User: Which surface does this minibinder cover on its target, 2-amino-4-hydroxy-6-hydroxymethyldihydropteridine pyrophosphokinase?

Target: MSITAYIGLGSNVGDKKGNCCKAYERLKLSGRCVKMSSFYCTEPVGYREQEPFINAVVQLETDLSPDVLLATCNSIEEELGRSREIRWGPRSIDLDILLYGEHVVESQELTIPHRSLPVRRFVLVPLSEIAPSVVHPVLKKTAAHLLHELKDTHGVTKCDS

Starting binder: MNVFTLRNLLKRLNKIRARYLRQLKEGGLSEEQLRWIEAFFRFYAMIKRMWRKERAEWLRKNR

A model of the two together, with the target as the first chain:
């Protein structure tokens, strides 16, 4: 039985939109990519010296377990992030499992729902674009509701027309 | 994916495969767990076929 997962994409080096598009194409190996949000230009969290991010969210229908999906995401990050010049720097692309159906997973390697989901605009804005009614299985609130409550002030603006 | 990325994915999947094979031997798995293991082996077979194809092409180019 297929599960609806939501995968966050983020890139802040090189061809940022291109990196996100390449990650989207690779995710097709993991299931059916139903849709991807618009690209959002987002203010980085943490180090202020980071470049701005491009963020998006993908809705993926998959039969893969959370651990297999994580392995696939990690391998896509390695494929698209391998560069001698950025070996010790930020990765070209981040893939984060935001939600995996209504499952709650807590391990050293994987936390689902993703810790950033209820507290970061760069997650909730694109997620709410494509799945405003999706429910956080722990907080029992929709993405739209969480976005409305959000206190995060980091800038997020749509990049595409 | 290129041959090296597929190889790295297979390395990760081999660890998961070993765990699933042990779980199947031990028994007591839920219907959901069995569905995930079945889907895993279909996926594993697909990745292995892709890797074999990419490896053959890489070897021809690097003869």
């Amino acid at each position: 039985m297929s599960i609806t997962a939501y995968i966050g994409l983020g890139s802040n080096v090189g061809d940022k939109k291109g990196n996100c598009c390449k990650a989207y194409e690779r995710l097709k190996l993991s299931g059916r990519c139903v849709k991807m949000s618009s690209f959002y230009c987002t203010e980085p969290v943490g180090y202020r010296e980071q470049e701005p991010f491009i963020n998006a969210v993908v809705q993926l229908e998959t039969d893969l377990s959370p651990d297999v999906l994580l392995a696939t995401c990690n391998s896509i990050e390695e494929e698209l992030g391998r560069s001698r010049e950025i070996r010790w720097g930020p990765r070209s692309i981040d893939l984060d499992i935001l939600l995996y159906g209504e499952h709650v997973v807590e391990s050293q390697e994987l936390t689902i729902p993703h810790r950033s989901l209820p507290v970061r605009r760069f997650v909730l804005v694109p997620l709410s674009e494509i799945a405003p009614s999706v429910v956080h299985p722990v907080l029992k609130k929709t993405a739209a509701h969480l976005l409305h409550e959000l206190k995060d002030t980091h800038g997020v603006t749509k990049c595409d027309s | 994916m290129n041959v090296f990325t597929l190889r790295n994915l297979l390395k990760r999947l081999n660890k998961i495969r070993a765990r699933y094979l042990r779980q199947l031997k031990e028994g007591g798995l839920s219907e959901e767990q069995l569905r995930w293991i079945e889907a895993f082996f279909r996926f594993y077979a697909m990745i292995k076929r892709m890797w074999r194809k990419e490896r053959a092409e890489w070897l021809r180019k690097n003869r």

Reply: It covers a largely helical patch, with nonpolar target residues L29, L64 and V68 bordered by acidic D63, D67, E78 and E79. The binder's first helix follows the target from S65 to E79, while its second reaches from target H103 to L29. All structures and binding outcomes here come from computation, not experiment.

User: How does a candidate with the binder swaps T5S+W51Y fare?

Reply: Predicted affinity falls sharply. Binder T5 rests against target E79, while binder W51 has no consistent partner. The candidate cannot be placed reliably, so the contacts don't reveal which swap is responsible.

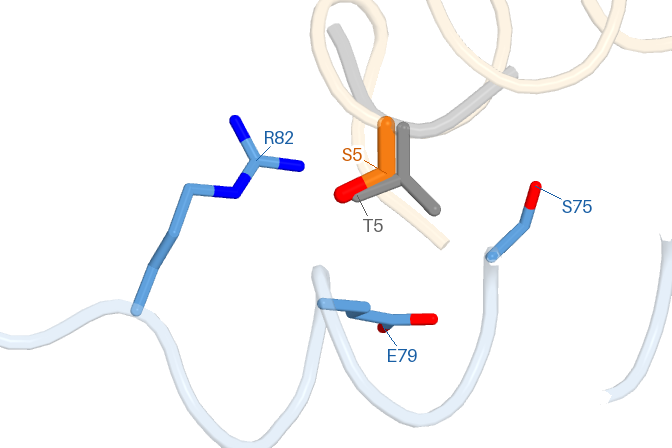
T5S is overlaid on the earlier pose near target S75, E79 and R82, with the old side chain gray, the new one orange and target residues blue. Only one of the repeated predictions is pictured each time, with dashes for its possible hydrogen bonds; the description keeps to bonds found in a majority of the models.

User: What about T5E+R12L?

Reply: This is a much poorer predicted binder, with no dependable pose. Leucine cannot keep binder R12's salt bridge to target E78, and the new glutamate may repel target E79. Either could contribute.

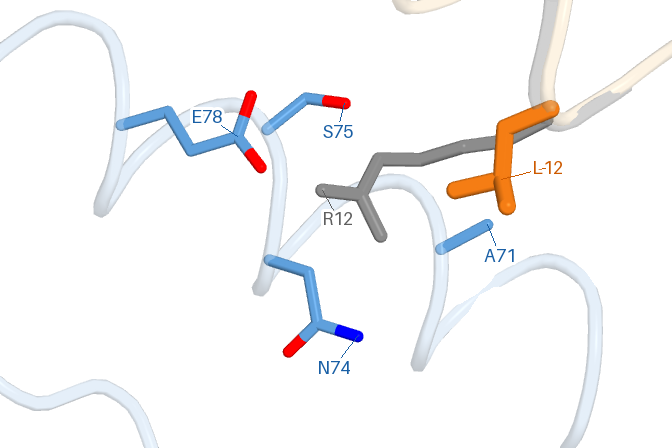
R12L is overlaid on the earlier pose beside target A71 and E78.

User: And L9F+R12P?

Reply: Predicted affinity rises greatly, and this becomes the working design. In the first helix, binder F9 keeps leucine's contact with target S75 and adds I76. Binder P12 gives up the salt bridge to target E78 and only grazes A71 and S75. Proline usually strains a helix, so the larger ring may supply the gain, though the swaps aren't separated.

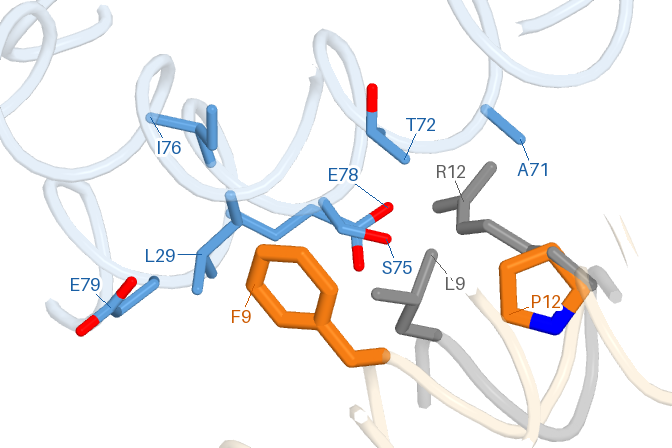
L9F+R12P appears with target A71, S75, I76 and E78.

User: What does F43Y do?

Reply: It is computed to be favorable and joins the working design. This second-helix ring still lies against target L29, L64 and V68, but its contact with T72 becomes a hydrogen bond. Tyrosine seems to suit a nonpolar site with a hydroxyl partner at its edge.

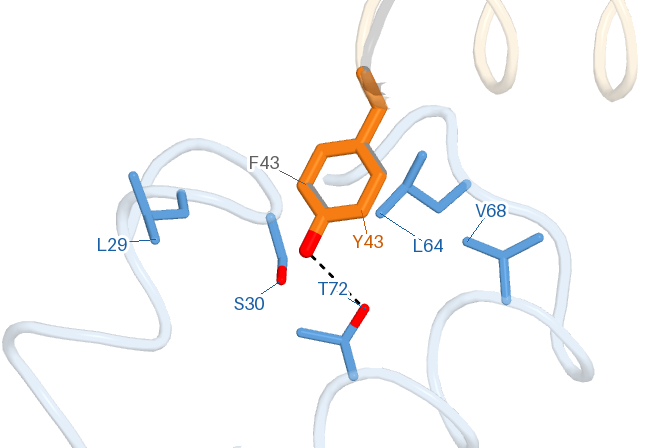
F43Y is shown among target L29, L64, V68 and T72.

User: How about Y20E?

Reply: Predicted affinity decreases steeply, and no reliable pose emerges. Binder Y20 hydrogen-bonds to target S65 and covers V68. Glutamate removes the ring and probably brings negative charge too close to target D67.

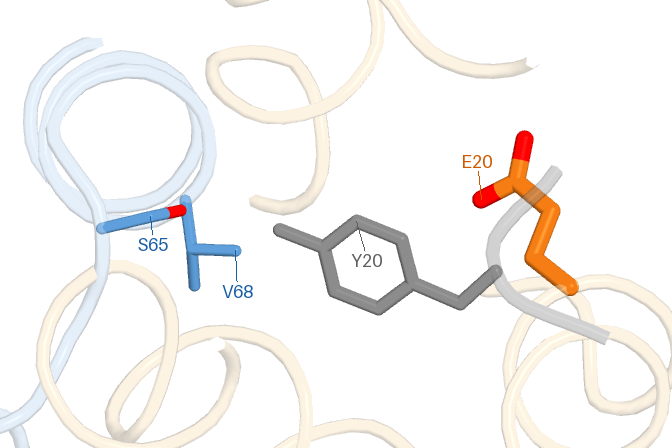
Y20E is superimposed on the earlier pose by target S65 and V68.

User: What happens with A39G+Y43D?

Reply: The candidate is expected to be a far weaker binder, and its placement is uncertain. Binder A39 touches target D63, and glycine may loosen the second helix there. Aspartate would put a charge where binder Y43 meets target L29, L64 and V68, which is probably costly too.

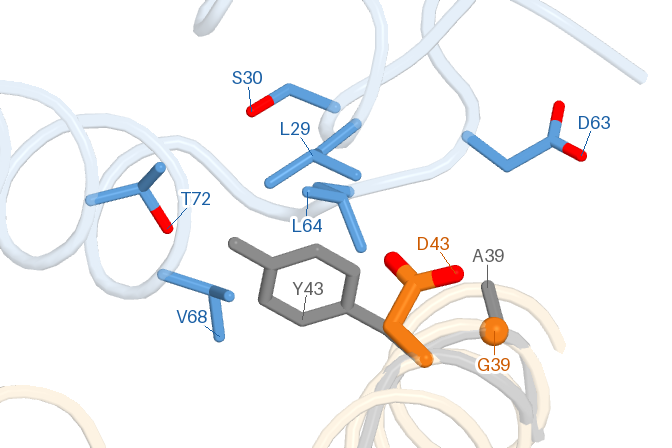
A39G+Y43D is laid over the earlier pose near target L29, D63, V68 and T72.

User: And I16W+Y43Q?

Reply: The pair is computed to be strongly unfavorable. Binder W16 adds target D67 to isoleucine's V68 contact, but binder R19 loses its salt bridge to D67. Binder Q43 touches target L64 and hydrogen-bonds to the L29 backbone, leaving V68 and T72. Crowding by tryptophan and loss of the tyrosine ring are both plausible causes.

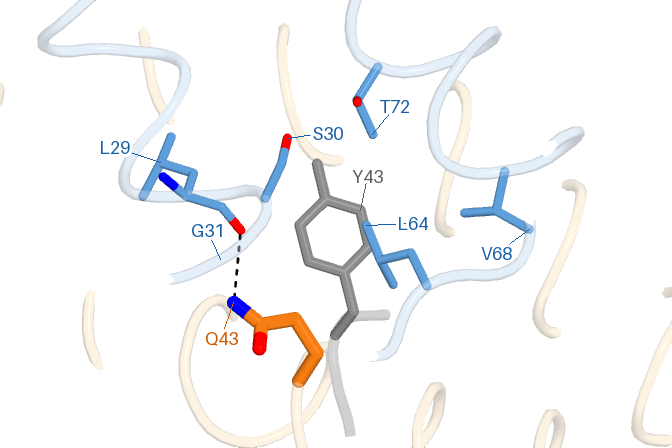
Y43Q is drawn with target L29, L64, V68 and T72.

User: What comes of W36R?

Reply: Predicted affinity falls a long way. Binder W36 spreads over target S65, P66, Y100 and H103. Arginine keeps S65 and the hydrogen bond to Y100 but loses P66 and H103, and binder E32's hydrogen bond to H103 also goes. The broad indole face appears to matter.

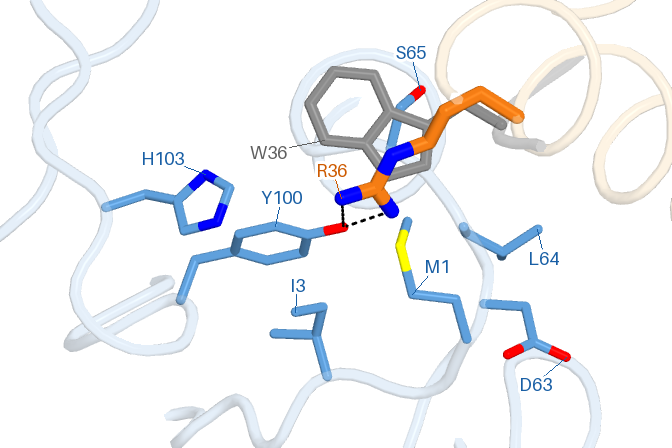
W36R is shown beside target S65, Y100 and H103.

User: How does F9L compare?

Reply: It is a poorer predicted binder. Binder F9 reaches target S75, I76 and E79, whereas leucine meets A71 and S75. This reversal isolates position 9 and suggests that the ring covers the target helix better, so F9 stays.

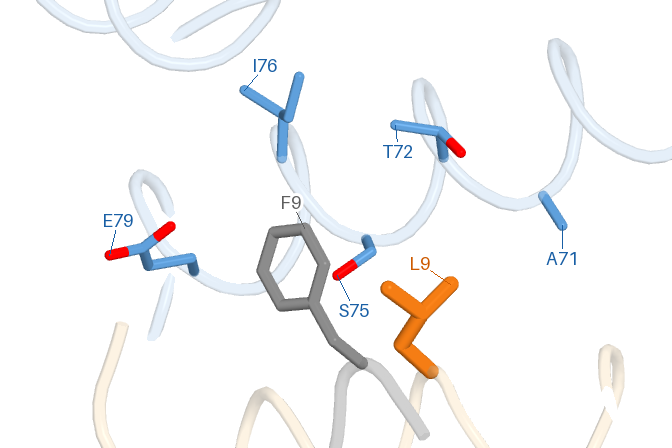
F9L appears against target A71, S75, I76 and E79.

User: What about M1E+L13D?

Reply: Predicted affinity decreases greatly, with no trustworthy pose. Binder M1, in the terminal loop, leans on target R26, and binder L13 brushes target V68. Aspartate may destabilize the first helix or sit badly beside that valine, but the two swaps' effects can't be untangled.

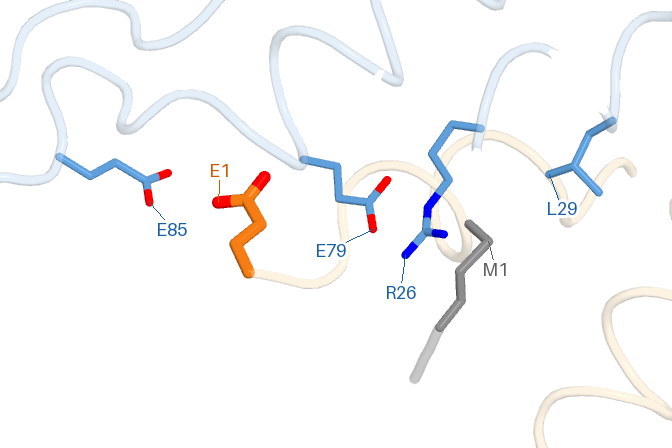
Binder M1E is overlaid on the earlier pose near target R26, L29 and E79.

User: And P12R+R49E?

Reply: Predicted affinity increases, and both swaps enter the working design. Where proline hardly reaches the target, binder R12 contacts target N74 and restores the E78 salt bridge. Binder F9 shifts from target I76 and E79 toward T72. Position 49 has no stable contact before or after, so charge pairing and a more regular helix are likely explanations, though R49E may contribute.

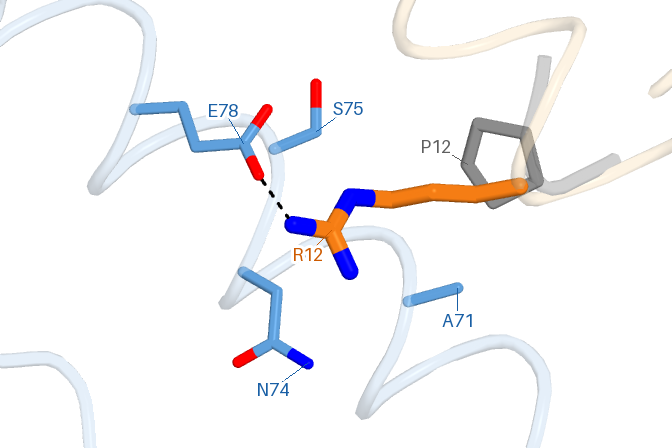
P12R is shown with target A71, N74, S75 and E78.

User: How does M1E+L13F fare?

Reply: It is expected to be a much weaker binder. Binder E1 loses methionine's contact with target R26. Binder F13 settles against target A71, which leucine only skims, while binder F9 loses target T72 and S75. The new ring may displace its neighbor, although the terminal swap could also matter.

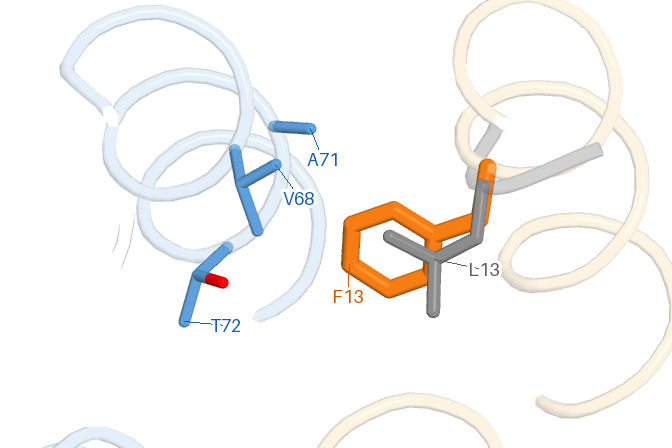
L13F is drawn beside target V68, A71 and T72.

User: What does T5W+W36N do?

Reply: Predicted affinity falls sharply. Binder W5 keeps target E79, adds R26 and L29, and hydrogen-bonds to S75. Binder N36, however, retains only target S65 of tryptophan's partners, and binder E32 loses target H103. The losses around position 36 seem to outweigh the new contacts.

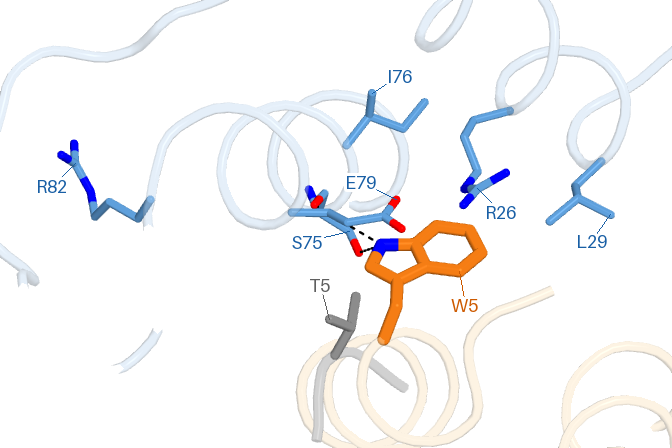
T5W appears among target R26, L29, S75 and E79.

User: How about F9V+E32N?

Reply: That pair is computed to be unfavorable. Binder F9 covers target A71, T72 and S75, while valine scarcely reaches S75. Binder N32 lacks glutamate's hydrogen bond to target H103, and binder Y43 loses its own to target T72. Either shorter side chain could be responsible.

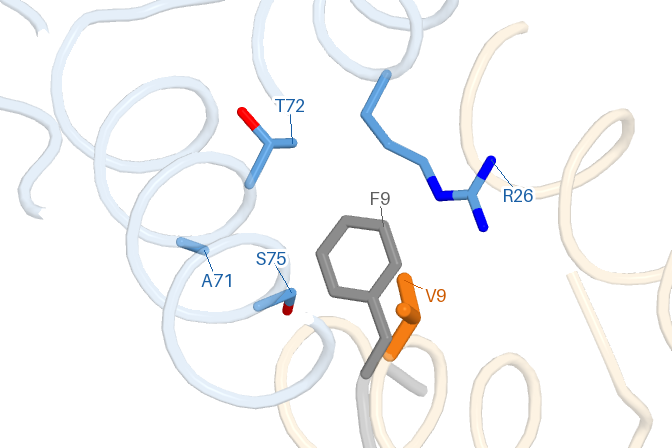
F9V is shown facing target A71, T72 and S75.

User: And I16L+R19K?

Reply: Predicted affinity is about level, so the working design stands. Binder L16 keeps isoleucine's contact with target V68 and adds D67, while binder K19 preserves the salt bridge to D67. Conserving nonpolar bulk and positive charge seems sufficient.

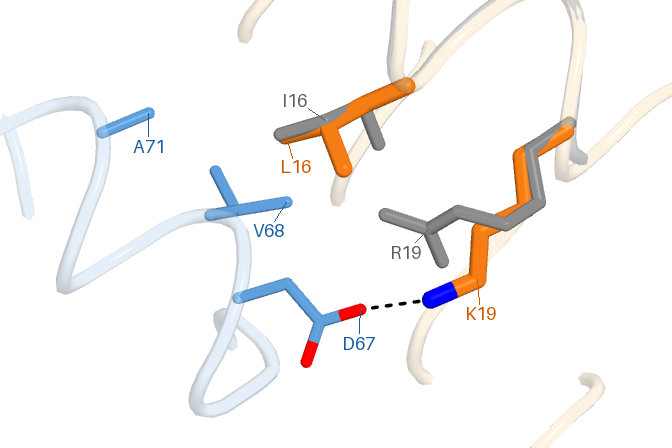
I16L+R19K is drawn with target D67, V68 and A71.

User: What happens with T5V?

Reply: It is a comparable predicted binder and is not carried forward. Valine sits against target E79 as the similarly shaped threonine does, suggesting that the hydroxyl adds little.

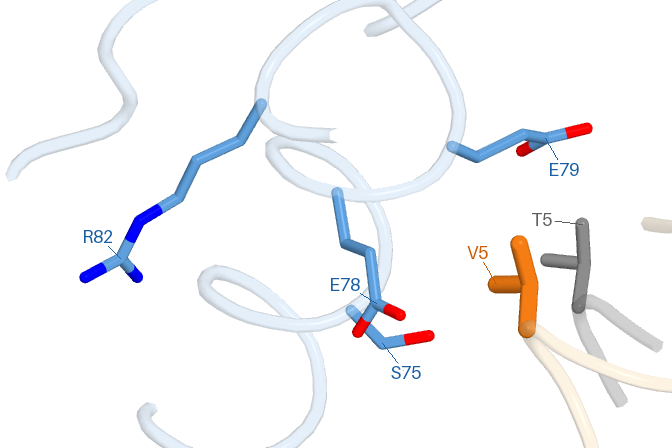
T5V appears near target S75, E78 and E79.

User: What about Y43F?

Reply: Predicted affinity decreases greatly. Binder F43 still meets target L29, L64 and V68 but loses S30 and the T72 hydrogen bond. The swap removes only a hydroxyl, which supports that bond's importance.

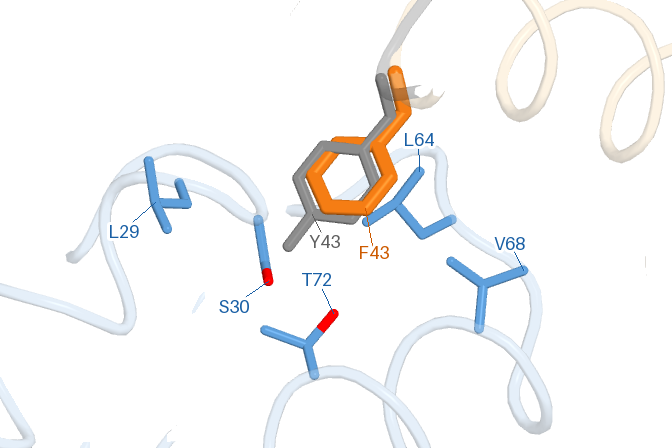
Y43F is shown among target L29, S30, V68 and T72.

User: How does M46I compare?

Reply: Predicted affinity is essentially unchanged, and M46 stays. Isoleucine drops methionine's contact with target L29, and binder R42 loses its salt bridge to target D63, so both interactions appear dispensable here.

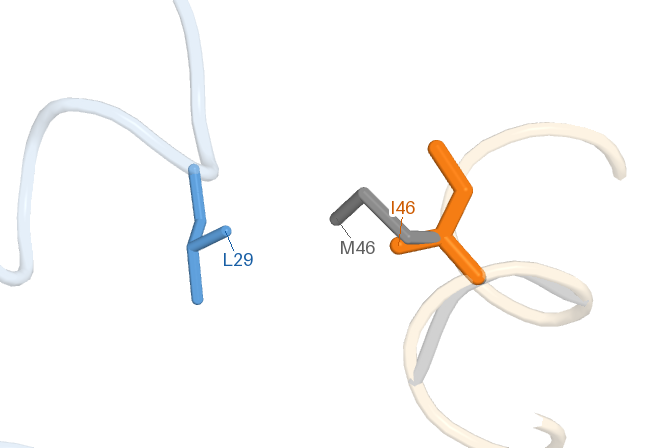
M46I is drawn beside target L29.

User: And M46R?

Reply: The swap is computed to be roughly neutral and is not kept. Arginine trades methionine's nonpolar contact with target L29 for a hydrogen bond to its backbone, consistent with a tolerant position.

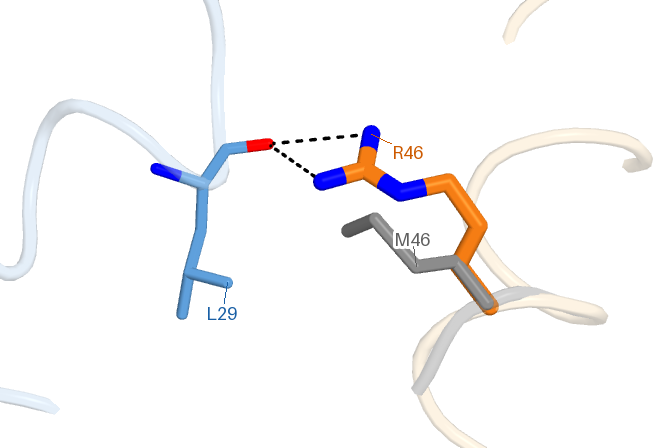
M46R appears next to target L29.

User: Which design comes out best overall?

Reply: The working design with L9F+F43Y+R49E, which is expected to be a far stronger binder than the start and has a confidently predicted interface.

Its sequence: MNVFTLRNFLKRLNKIRARYLRQLKEGGLSEEQLRWIEAFFRYYAMIKEMWRKERAEWLRKNR

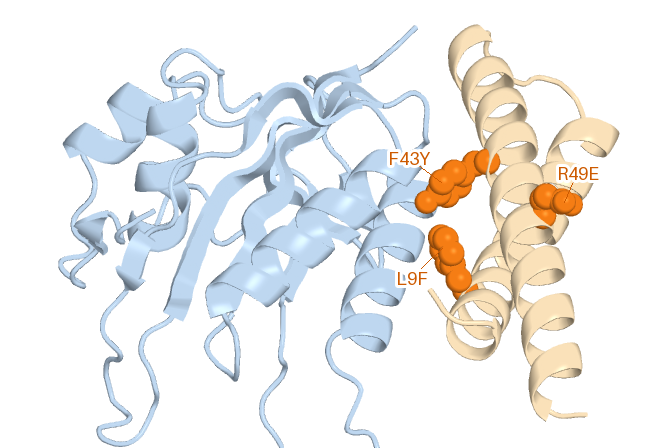
The whole complex shows the target in pale blue and the binder in pale orange, with side chains that differ from the start as orange spheres.

User: What does this target want from a binder?

Reply: The predictions favor aromatic anchors on both binder helices: F9 against target A71, T72 and S75; Y20 at target S65 and V68; W36 across target P66, Y100 and H103; and Y43 on target L29, L64 and V68, with its hydroxyl reaching T72. Single swaps support each of these.

Less directly, they favor positive side chains at binder positions 12 and 19, facing target E78 and D67, and a medium-sized nonpolar one at 16. Binder position 5 accepts valine, and 46 accepts isoleucine or arginine.

They disfavor shrinking or charging the anchors, or removing the Y43 hydroxyl. Glutamate at binder position 1, aspartate at 13 and bulky rings at 13 or 16 also look risky, though that evidence comes only from paired swaps.